# Fitting a minibinder to a bacterial methyltransferase

A phenylalanine sits on a helix of this bacterial methyltransferase, in a site it shares with two isoleucines and several polar and charged residues. Our 83-residue minibinder meets this site mainly through its second and third helices.

Target sequence: MSKDHFSIKAKQYDDSPKRVQNVTNIANTIKHAIDFSSDMRVMDFGSGTGLLLERIAPMVKEITAIDISESMMKQLIAKQDTLACKLQTLKLDLESNDIDQKFNGIISSMTMHHIKDVAAMFIKFFALLSPRGFIAIADIDTEDGSFHDEDTGVHHHGFDRDWIMQQAEIAGFENLKIETASEMSKPQGDYSVFLLTGFRAK

Starting binder: GYSDLTVDEAVGAIRRDAEALAARVKAKRRRYEASGDYTLADATLFAQALQAILKVATGRFDPRSPRDLVQLRAFGEVMDLPD

Folding the sequences together gives this model.
């Protein structure tokens, strides 16, 4: 059973100006990269307290929020009535479990560096998408391990851009693009965040 | 067929023709994707084949690794799939 590494941070998550600015930058980059429509059903992988999904909600019909953290999920559910789309929530570890539904797109922010087998996760994303479905995955560029100043269940110290694009390509995604979505300064160093986008063509 | 090759033979074949073999795997994958019943198991098999090609081509293939051997077998299986 996975430990809820985020239970202490859930109460403070929406209060951090730097986290809000980071997710705002990511959401804006996604909005410019993806042609959303009001009939789309989108999965938010690693939704946390919903900072990313609430910024995408006005653009789509429904968002399915997936996270392992009960405490973060409770905070998301508490603001459900303020969201501009339908919300479904699944408290689920997608690395270890499957779901039987299809999406028009998958968004994710700052989650993939917690995933042990990134290659396998991209394969699952491909299988979860309808034809012409998209991924929009934001995460930390390669860093020296200082980004998290405590044990938060991290499996990767950010990602090399060529490597992560290659994992998406191997899984079947096409029209891959990667760009800088945000930059962050913390006491322990400076970090940048990429946005990777790609499509399931068939 | 390719699934009958020894580990050394399959590695050798990939080292000689990695780019061409990757292109053949991707082309076959595209046809299977279009069939309308492309499953997670299918996606996994094709991805494993491409990972084997990549590991051999970049010098990262480890013949003592059970995962790498599974990926190399997937390469042979994919190459022998019907066109």
């Amino acid at each position: 059973m996975s430990k809820d590494h985020f239970s202490i941070k859930a109460k403070q998550y929406d209060d951090s100006p730097k986290r809000v600015q980071n997710v705002t930058n990511i959401a804006n980059t996604i909005k410019h990269a993806i042609d959303f429509s009001s009939d789309m059903r989108v999965m938010d992988f690693g939704s946390g307290t919903g900072l990313l999904l609430e910024r995408i909600a006005p653009m789509v019909k429904e968002i399915t929020a997936i996270d392992i953290s009960e405490s973060m999920m409770k905070q998301l559910i508490a603001k459900q009535d303020t969201l501009a789309c339908k919300l479904q929530t699944l408290k689920l570890d997608l690395e270890s479990n499957d779901i039987d539904q299809k999406f028009n797109g998958i968004i994710s922010s700052m989650t993939m560096h917690h995933i042990k087998d990134v290659a396998a996760m991209f394969i699952k994303f491909f299988a979860l998408l309808s034809p012409r479905g998209f991924i929009a995955i934001a995460d930390i560029d390669t860093e020296d391990g200082s980004f998290h100043d405590e044990d938060t269940g991290v499996h990767h110290h950010g990602f090399d851009r060529d490597w992560i694009m290659q994992q998406a390509e191997i899984a079947g995604f096409e029209n891959l693009k990667i760009e800088t979505a945000s930059e962050m300064s913390k006491p322990q160093g400076d970090y940048s965040v990429f946005l990777l986008t790609g499509f399931r063509a068939k | 067929g390719y699934s009958d090759l020894t580990v050394d033979e399959a590695v050798g074949a990939i080292r000689r023709d990695a780019e061409a073999l990757a292109a053949r795997v991707k082309a076959k994958r595209r046809r299977y994707e279009a069939s309308g019943d492309y499953t997670l198991a299918d996606a996994t098999l094709f991805a494993q084949a491409l990972q084997a090609i990549l590991k051999v081509a970049t010098g990262r293939f480890d013949p003592r690794s059970p995962r790498d051997l599974v990926q190399l077998r997937a390469f042979g299986e994919v190459m022998d799939l019907p066109d």

All structures here are modelled, and the binding effects estimated from them have not been tested experimentally. Each mutant is made from the template, the best design so far, and its substitutions carry forward only if it becomes the new template.

## The polar rim

Problem: Binder E33 touches target F126 and lies near the like-charged target E174, while binder R67 forms a salt bridge with target D117. In which direction do E33F and R67H together push binding?

Solution: Downward, by prediction. Neither new residue keeps a steady target contact, although binder K26 gains packing against target E169. The lost contacts may explain the decline, but the two substitutions cannot be judged separately.

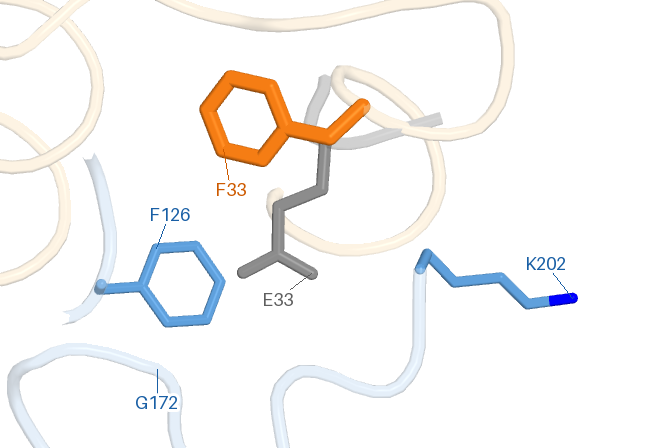
E33F, with the old side chain gray, the new one orange, and target F126, G172 and K202 blue. Throughout, dashed lines are the polar contacts of just the one model drawn; the text goes by what most predictions agree on, which may be fewer bonds.

Problem: Binder L54, on helix 3, rests against target Q166. Is L54R an upgrade or a downgrade?

Solution: A large predicted downgrade. The mutant has no reliable modelled placement, so contacts cannot tell us why.

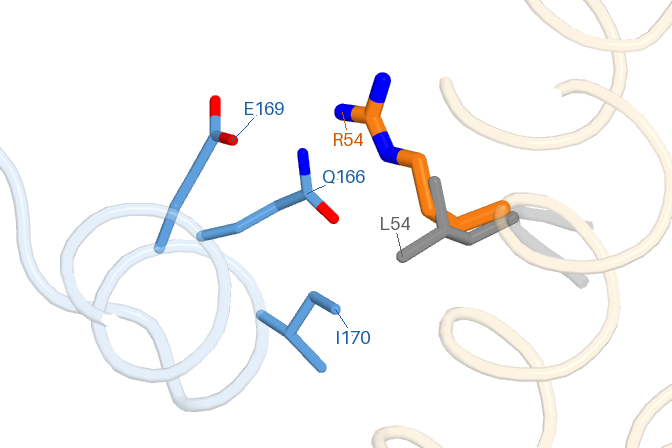
L54R beside target Q166, E169 and I170.

## Helix 3 and the isoleucine patch

Problem: Binder A43, on helix 3, only grazes target I123. Where does A43E land relative to the template?

Solution: Far below it in predicted binding, with no dependable docking arrangement. A charged carboxylate probably fits poorly beside this nonpolar patch.

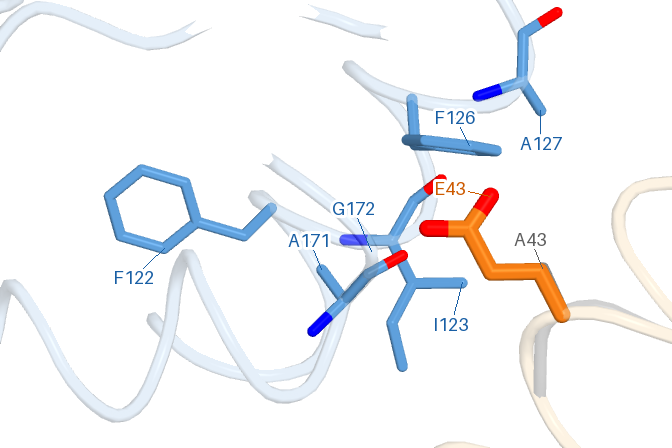
A43E laid onto the template's pose, near target F122, I123, F126 and A127.

Problem: Binder Q51, on helix 3, hydrogen-bonds to target Q167 and touches target I170. How does the Q51Y mutant bind compared with the template?

Solution: It is predicted to bind more tightly and becomes the template. Tyrosine keeps both interactions and adds packing against target A119 and Q167, though binder R29 loses its hydrogen bond to the backbone of target E169. The ring plausibly covers more surface while preserving a polar contact.

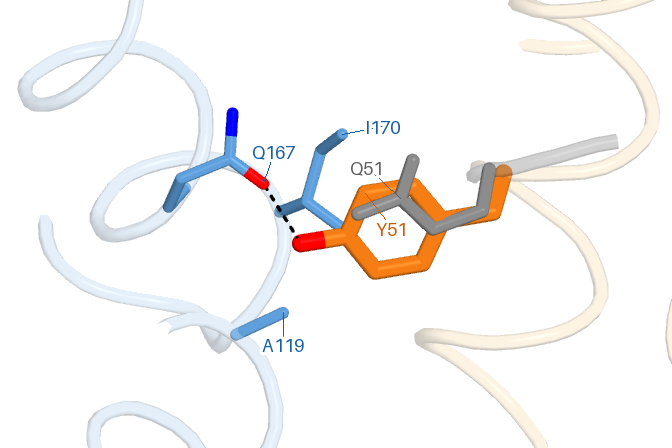
Q51Y with target A119, Q167 and I170.

## Around the target's phenylalanine

Problem: Binder E33, on helix 2, lies against target F126. How should E33I rank against the template?

Solution: Far above it in predicted binding, so E33I carries forward. Isoleucine also contacts F126, and binder R29 regains its bond to the target E169 backbone. A compact nonpolar side chain probably suits the ring better than a charged one. Shape may matter too, since phenylalanine here made no lasting contact.

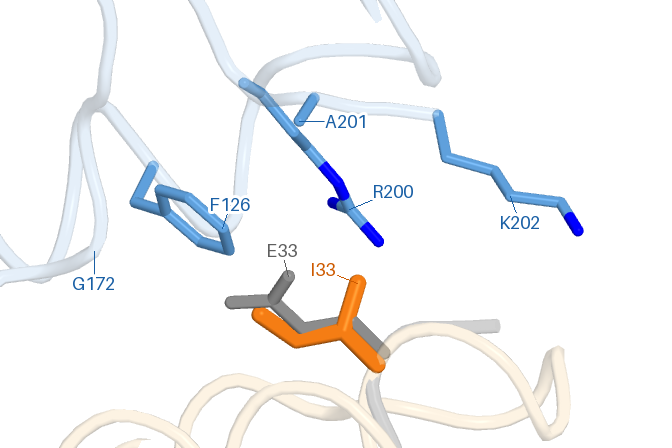
E33I near target F126, G172, R200 and K202.

Problem: Binder Y38, in a loop, also leans on target F126. Which way does Y38D push binding?

Solution: Steeply downward, in the prediction. Aspartate makes no persistent target contact, and is likely too short and polar to replace the aromatic ring.

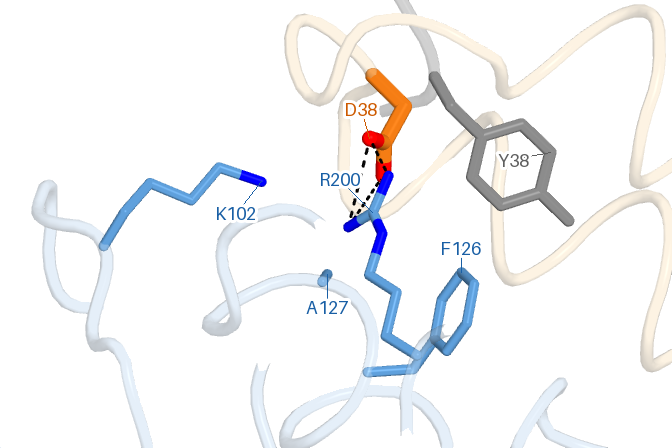
Y38D with target K102, F126, A127 and R200.

## Along the face of helix 3

Problem: Binder A43 brushes target I123, and binder L54 meets target Q166. Is A43L with L54Y an upgrade or a downgrade?

Solution: A large computed downgrade. L43 reaches target F126, and Y54 covers target Q166 and I170. However, binder Y38 trades its F126 packing for a hydrogen bond to target R200, binder L40 loses target A127, and binder R29 loses its bond to target E169. Added bulk at either position may disturb the existing fit.

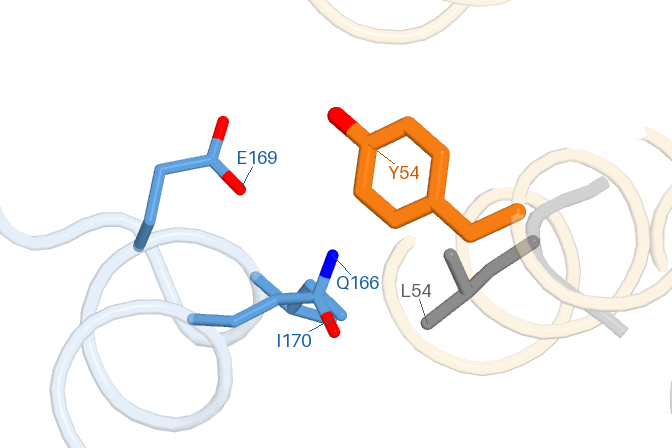
L54Y beside target Q166, E169 and I170.

Problem: Binder Y51 contacts target A119, Q167 and I170, while binder L54 contacts target Q166. Where does Y51Q with L54Q land?

Solution: Far below the template, by prediction. Q51 touches only I170, while Q54 keeps the Q166 contact and adds a hydrogen bond to it. That bond apparently cannot offset the loss of the ring, the leucine, or both.

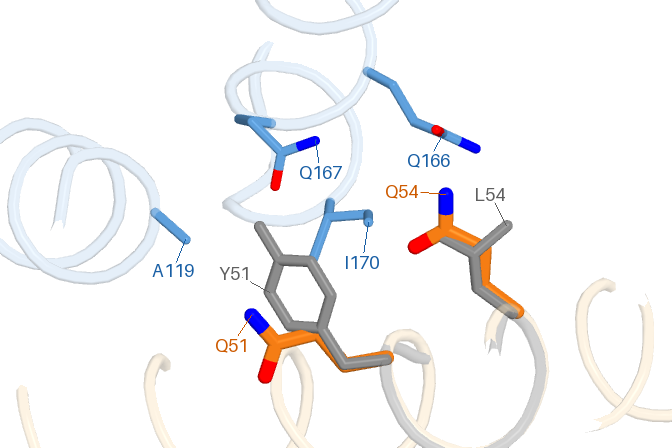
Y51Q and L54Q with target A119, Q166, Q167 and I170.

## Beside the contact surface

Problem: Binder Y32, on helix 2, and D68, on helix 4, have no steady target partners. How does a mutant with Y32A and D68T bind compared with the template?

Solution: It is predicted to bind more tightly, and both substitutions carry forward. Neither new residue engages the target, and binder R29 loses its bond to the target E169 backbone. The contacts do not explain this gain.

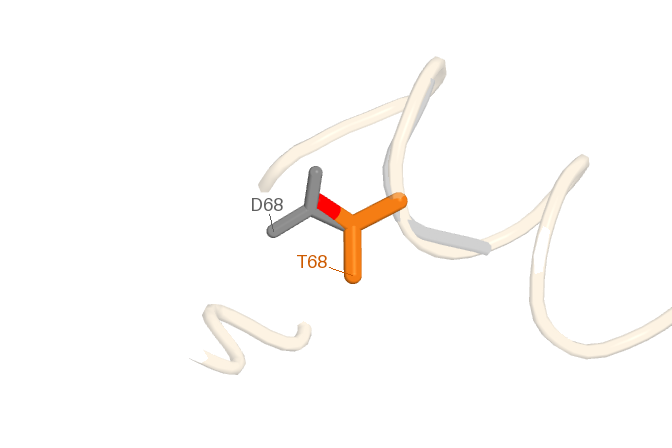
D68T, with no target residue close enough to draw.

## Where helices 2 and 3 meet the target

Problem: Binder R29, on helix 2, hydrogen-bonds to the backbone of target I170, and binder Y51 spans target A119, Q167 and I170. How should R29G with Y51H rank?

Solution: Far below the template in predicted binding, with no trustworthy placement. Glycine removes the bonding side chain and can loosen a helix, while histidine has less reach than tyrosine. Either could contribute.

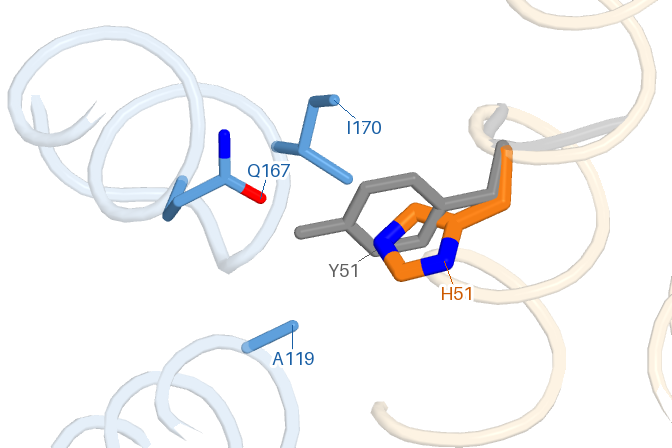
Y51H overlaid on the template's pose, with target A119, Q167 and I170.

Problem: Binder L40, on helix 3, nestles against target I123, K124 and A127. In which direction does L40V push binding?

Solution: Sharply downward, as modelled. Valine retains only A127. Although it is also nonpolar, it seems too short to span this surface.

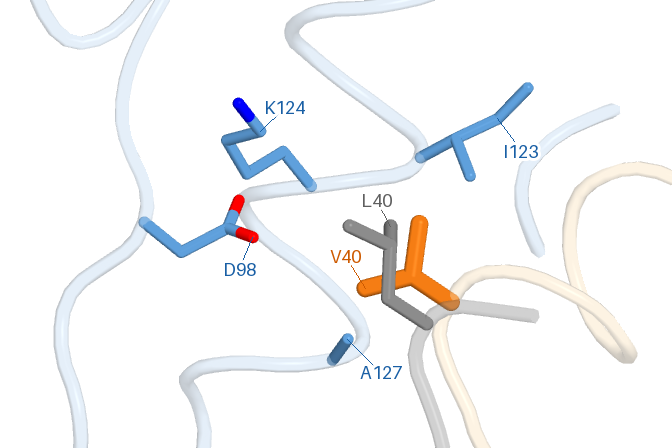
L40V with target D98, I123, K124 and A127.

Problem: Binder R29 bonds to the target I170 backbone, and binder A47, on helix 3, sits against target I123. Is R29L with A47E an upgrade or a downgrade?

Solution: A large predicted downgrade, leaving the binder's position uncertain. Leucine's side chain cannot donate a hydrogen bond, and glutamate would bring charge to a nonpolar patch, so both are suspects.

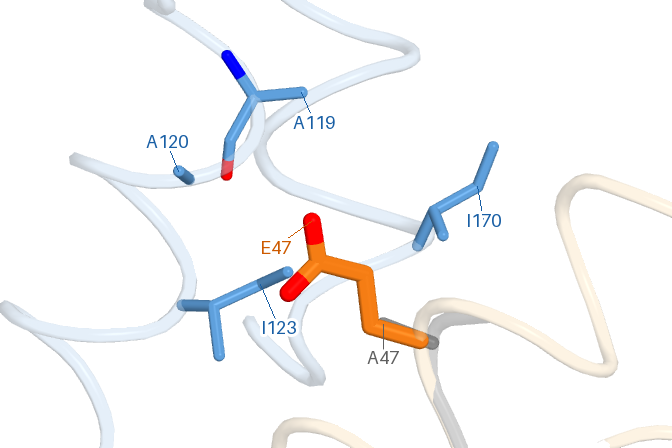
A47E laid onto the template's pose, near target A119, A120, I123 and I170.

Problem: Binder A47 meets target I123 with just a methyl side chain. Where does A47Y land relative to the template?

Solution: Far below it, by prediction. Y47 contacts target A119, I123 and I170 and hydrogen-bonds to target Q167, but binder Y51 loses its hold on A119 and Q167. The tyrosines, a helical turn apart, appear to compete for the same space.

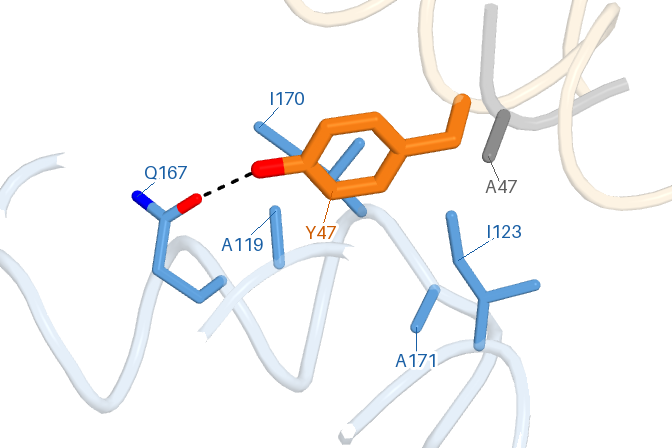
A47Y among target A119, I123, Q167 and I170.

Problem: Binder R29 donates a hydrogen bond to the target I170 backbone. How does the R29K mutant bind compared with the template?

Solution: It is expected to bind far more weakly, and no convincing complex emerges. Lysine keeps the positive charge, which suggests that arginine's reach or hydrogen-bonding geometry is what matters.

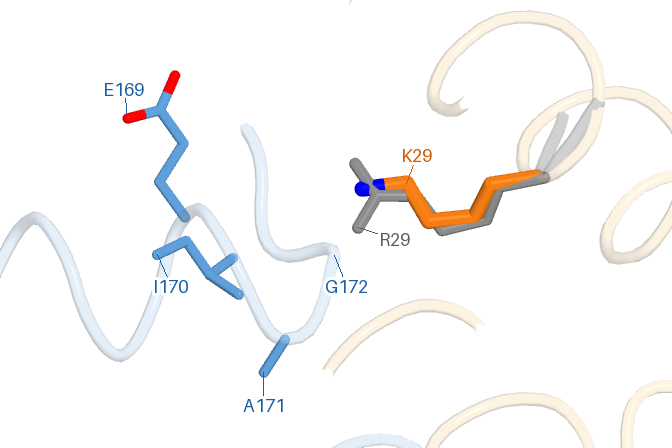
R29K overlaid on the template's pose, beside target E169, I170, A171 and G172.

Problem: Binder R29 reaches the target I170 backbone, and binder A47 touches target I123. How should R29L with A47S rank?

Solution: Far below the template in the prediction, again without a reliable placement. Every mutant lacking this arginine shares that result, which points to its loss, though serine's own effect is unknown.

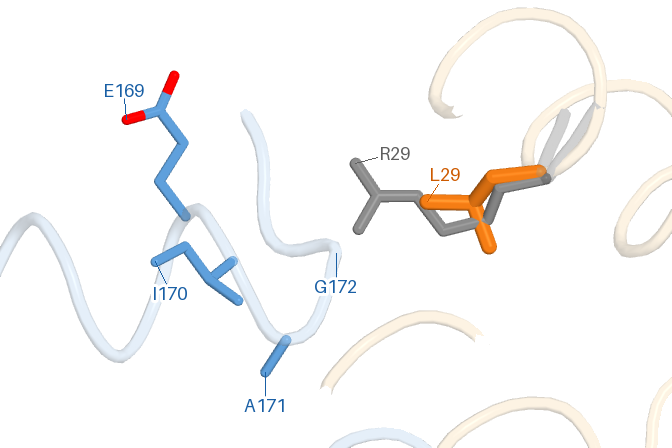
R29L laid onto the template's pose, beside target E169, I170, A171 and G172.

Problem: Binder T6, in a loop, has no steady target contact, while binder Y51 lies against target A119, Q167 and I170. Which way do T6S and Y51Q push binding?

Solution: Downward, by prediction. S6 likewise finds no partner, and Q51 keeps only I170. Losing the tyrosine's packing and hydrogen bond is the likelier cause, since Q51Y alone helped earlier.

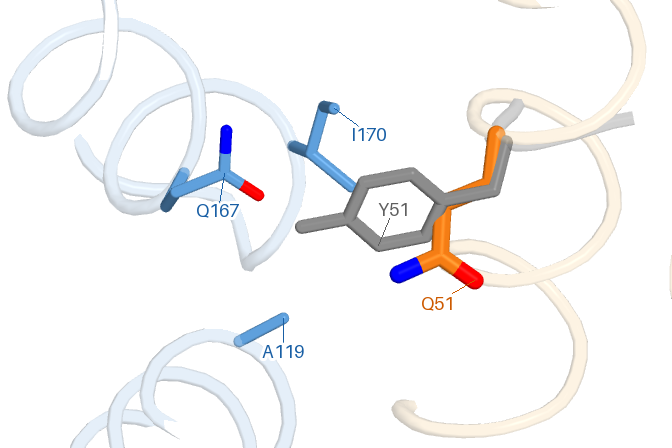
Y51Q with target A119, Q167 and I170.

## The whole interface

The best design carries Y32A, E33I, Q51Y and D68T. It is predicted to bind far better than the starting binder, and its interface is modelled with confidence.

Final binder: GYSDLTVDEAVGAIRRDAEALAARVKAKRRRAIASGDYTLADATLFAQALYAILKVATGRFDPRSPRTLVQLRAFGEVMDLPD

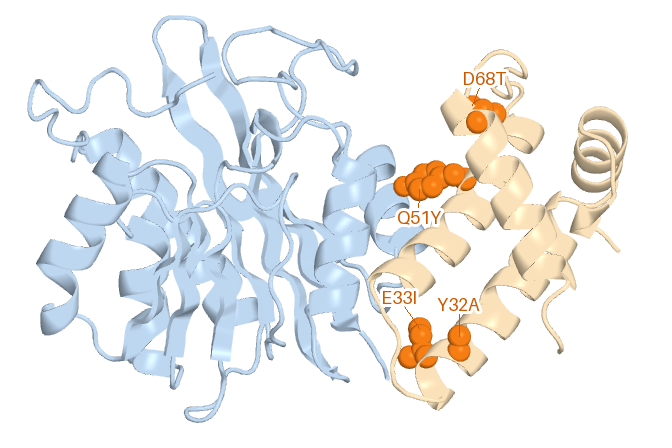
The final complex, with the target pale blue, the binder pale orange, and side chains that differ from the start as orange spheres.

The predictions favor a binder that covers target F126, I123 and I170 with nonpolar or aromatic side chains of matching size. Binder I33 and Y38 meet target F126, and I33 also touches target K202. Binder L40 supplies the reach to span target I123, K124 and A127, while binder L50 rests on target I170. Tyrosine at binder position 51 combines broad packing with a hydrogen bond to target Q167.

At the edges, the predictions favor arginine at binder position 29 for the target I170 backbone, and leucine at 54 against target Q166. The salt bridges from binder K26 and R67 to target E169 and D117 persist, though neither is tested alone.

The modelled results argue for keeping binder positions 43 and 47 small, and against placing charge at 33, 38, 43 or 54, shortening L40, or treating lysine as equivalent to R29. They also warn against bulky side chains that gain contacts by taking them from a neighbour.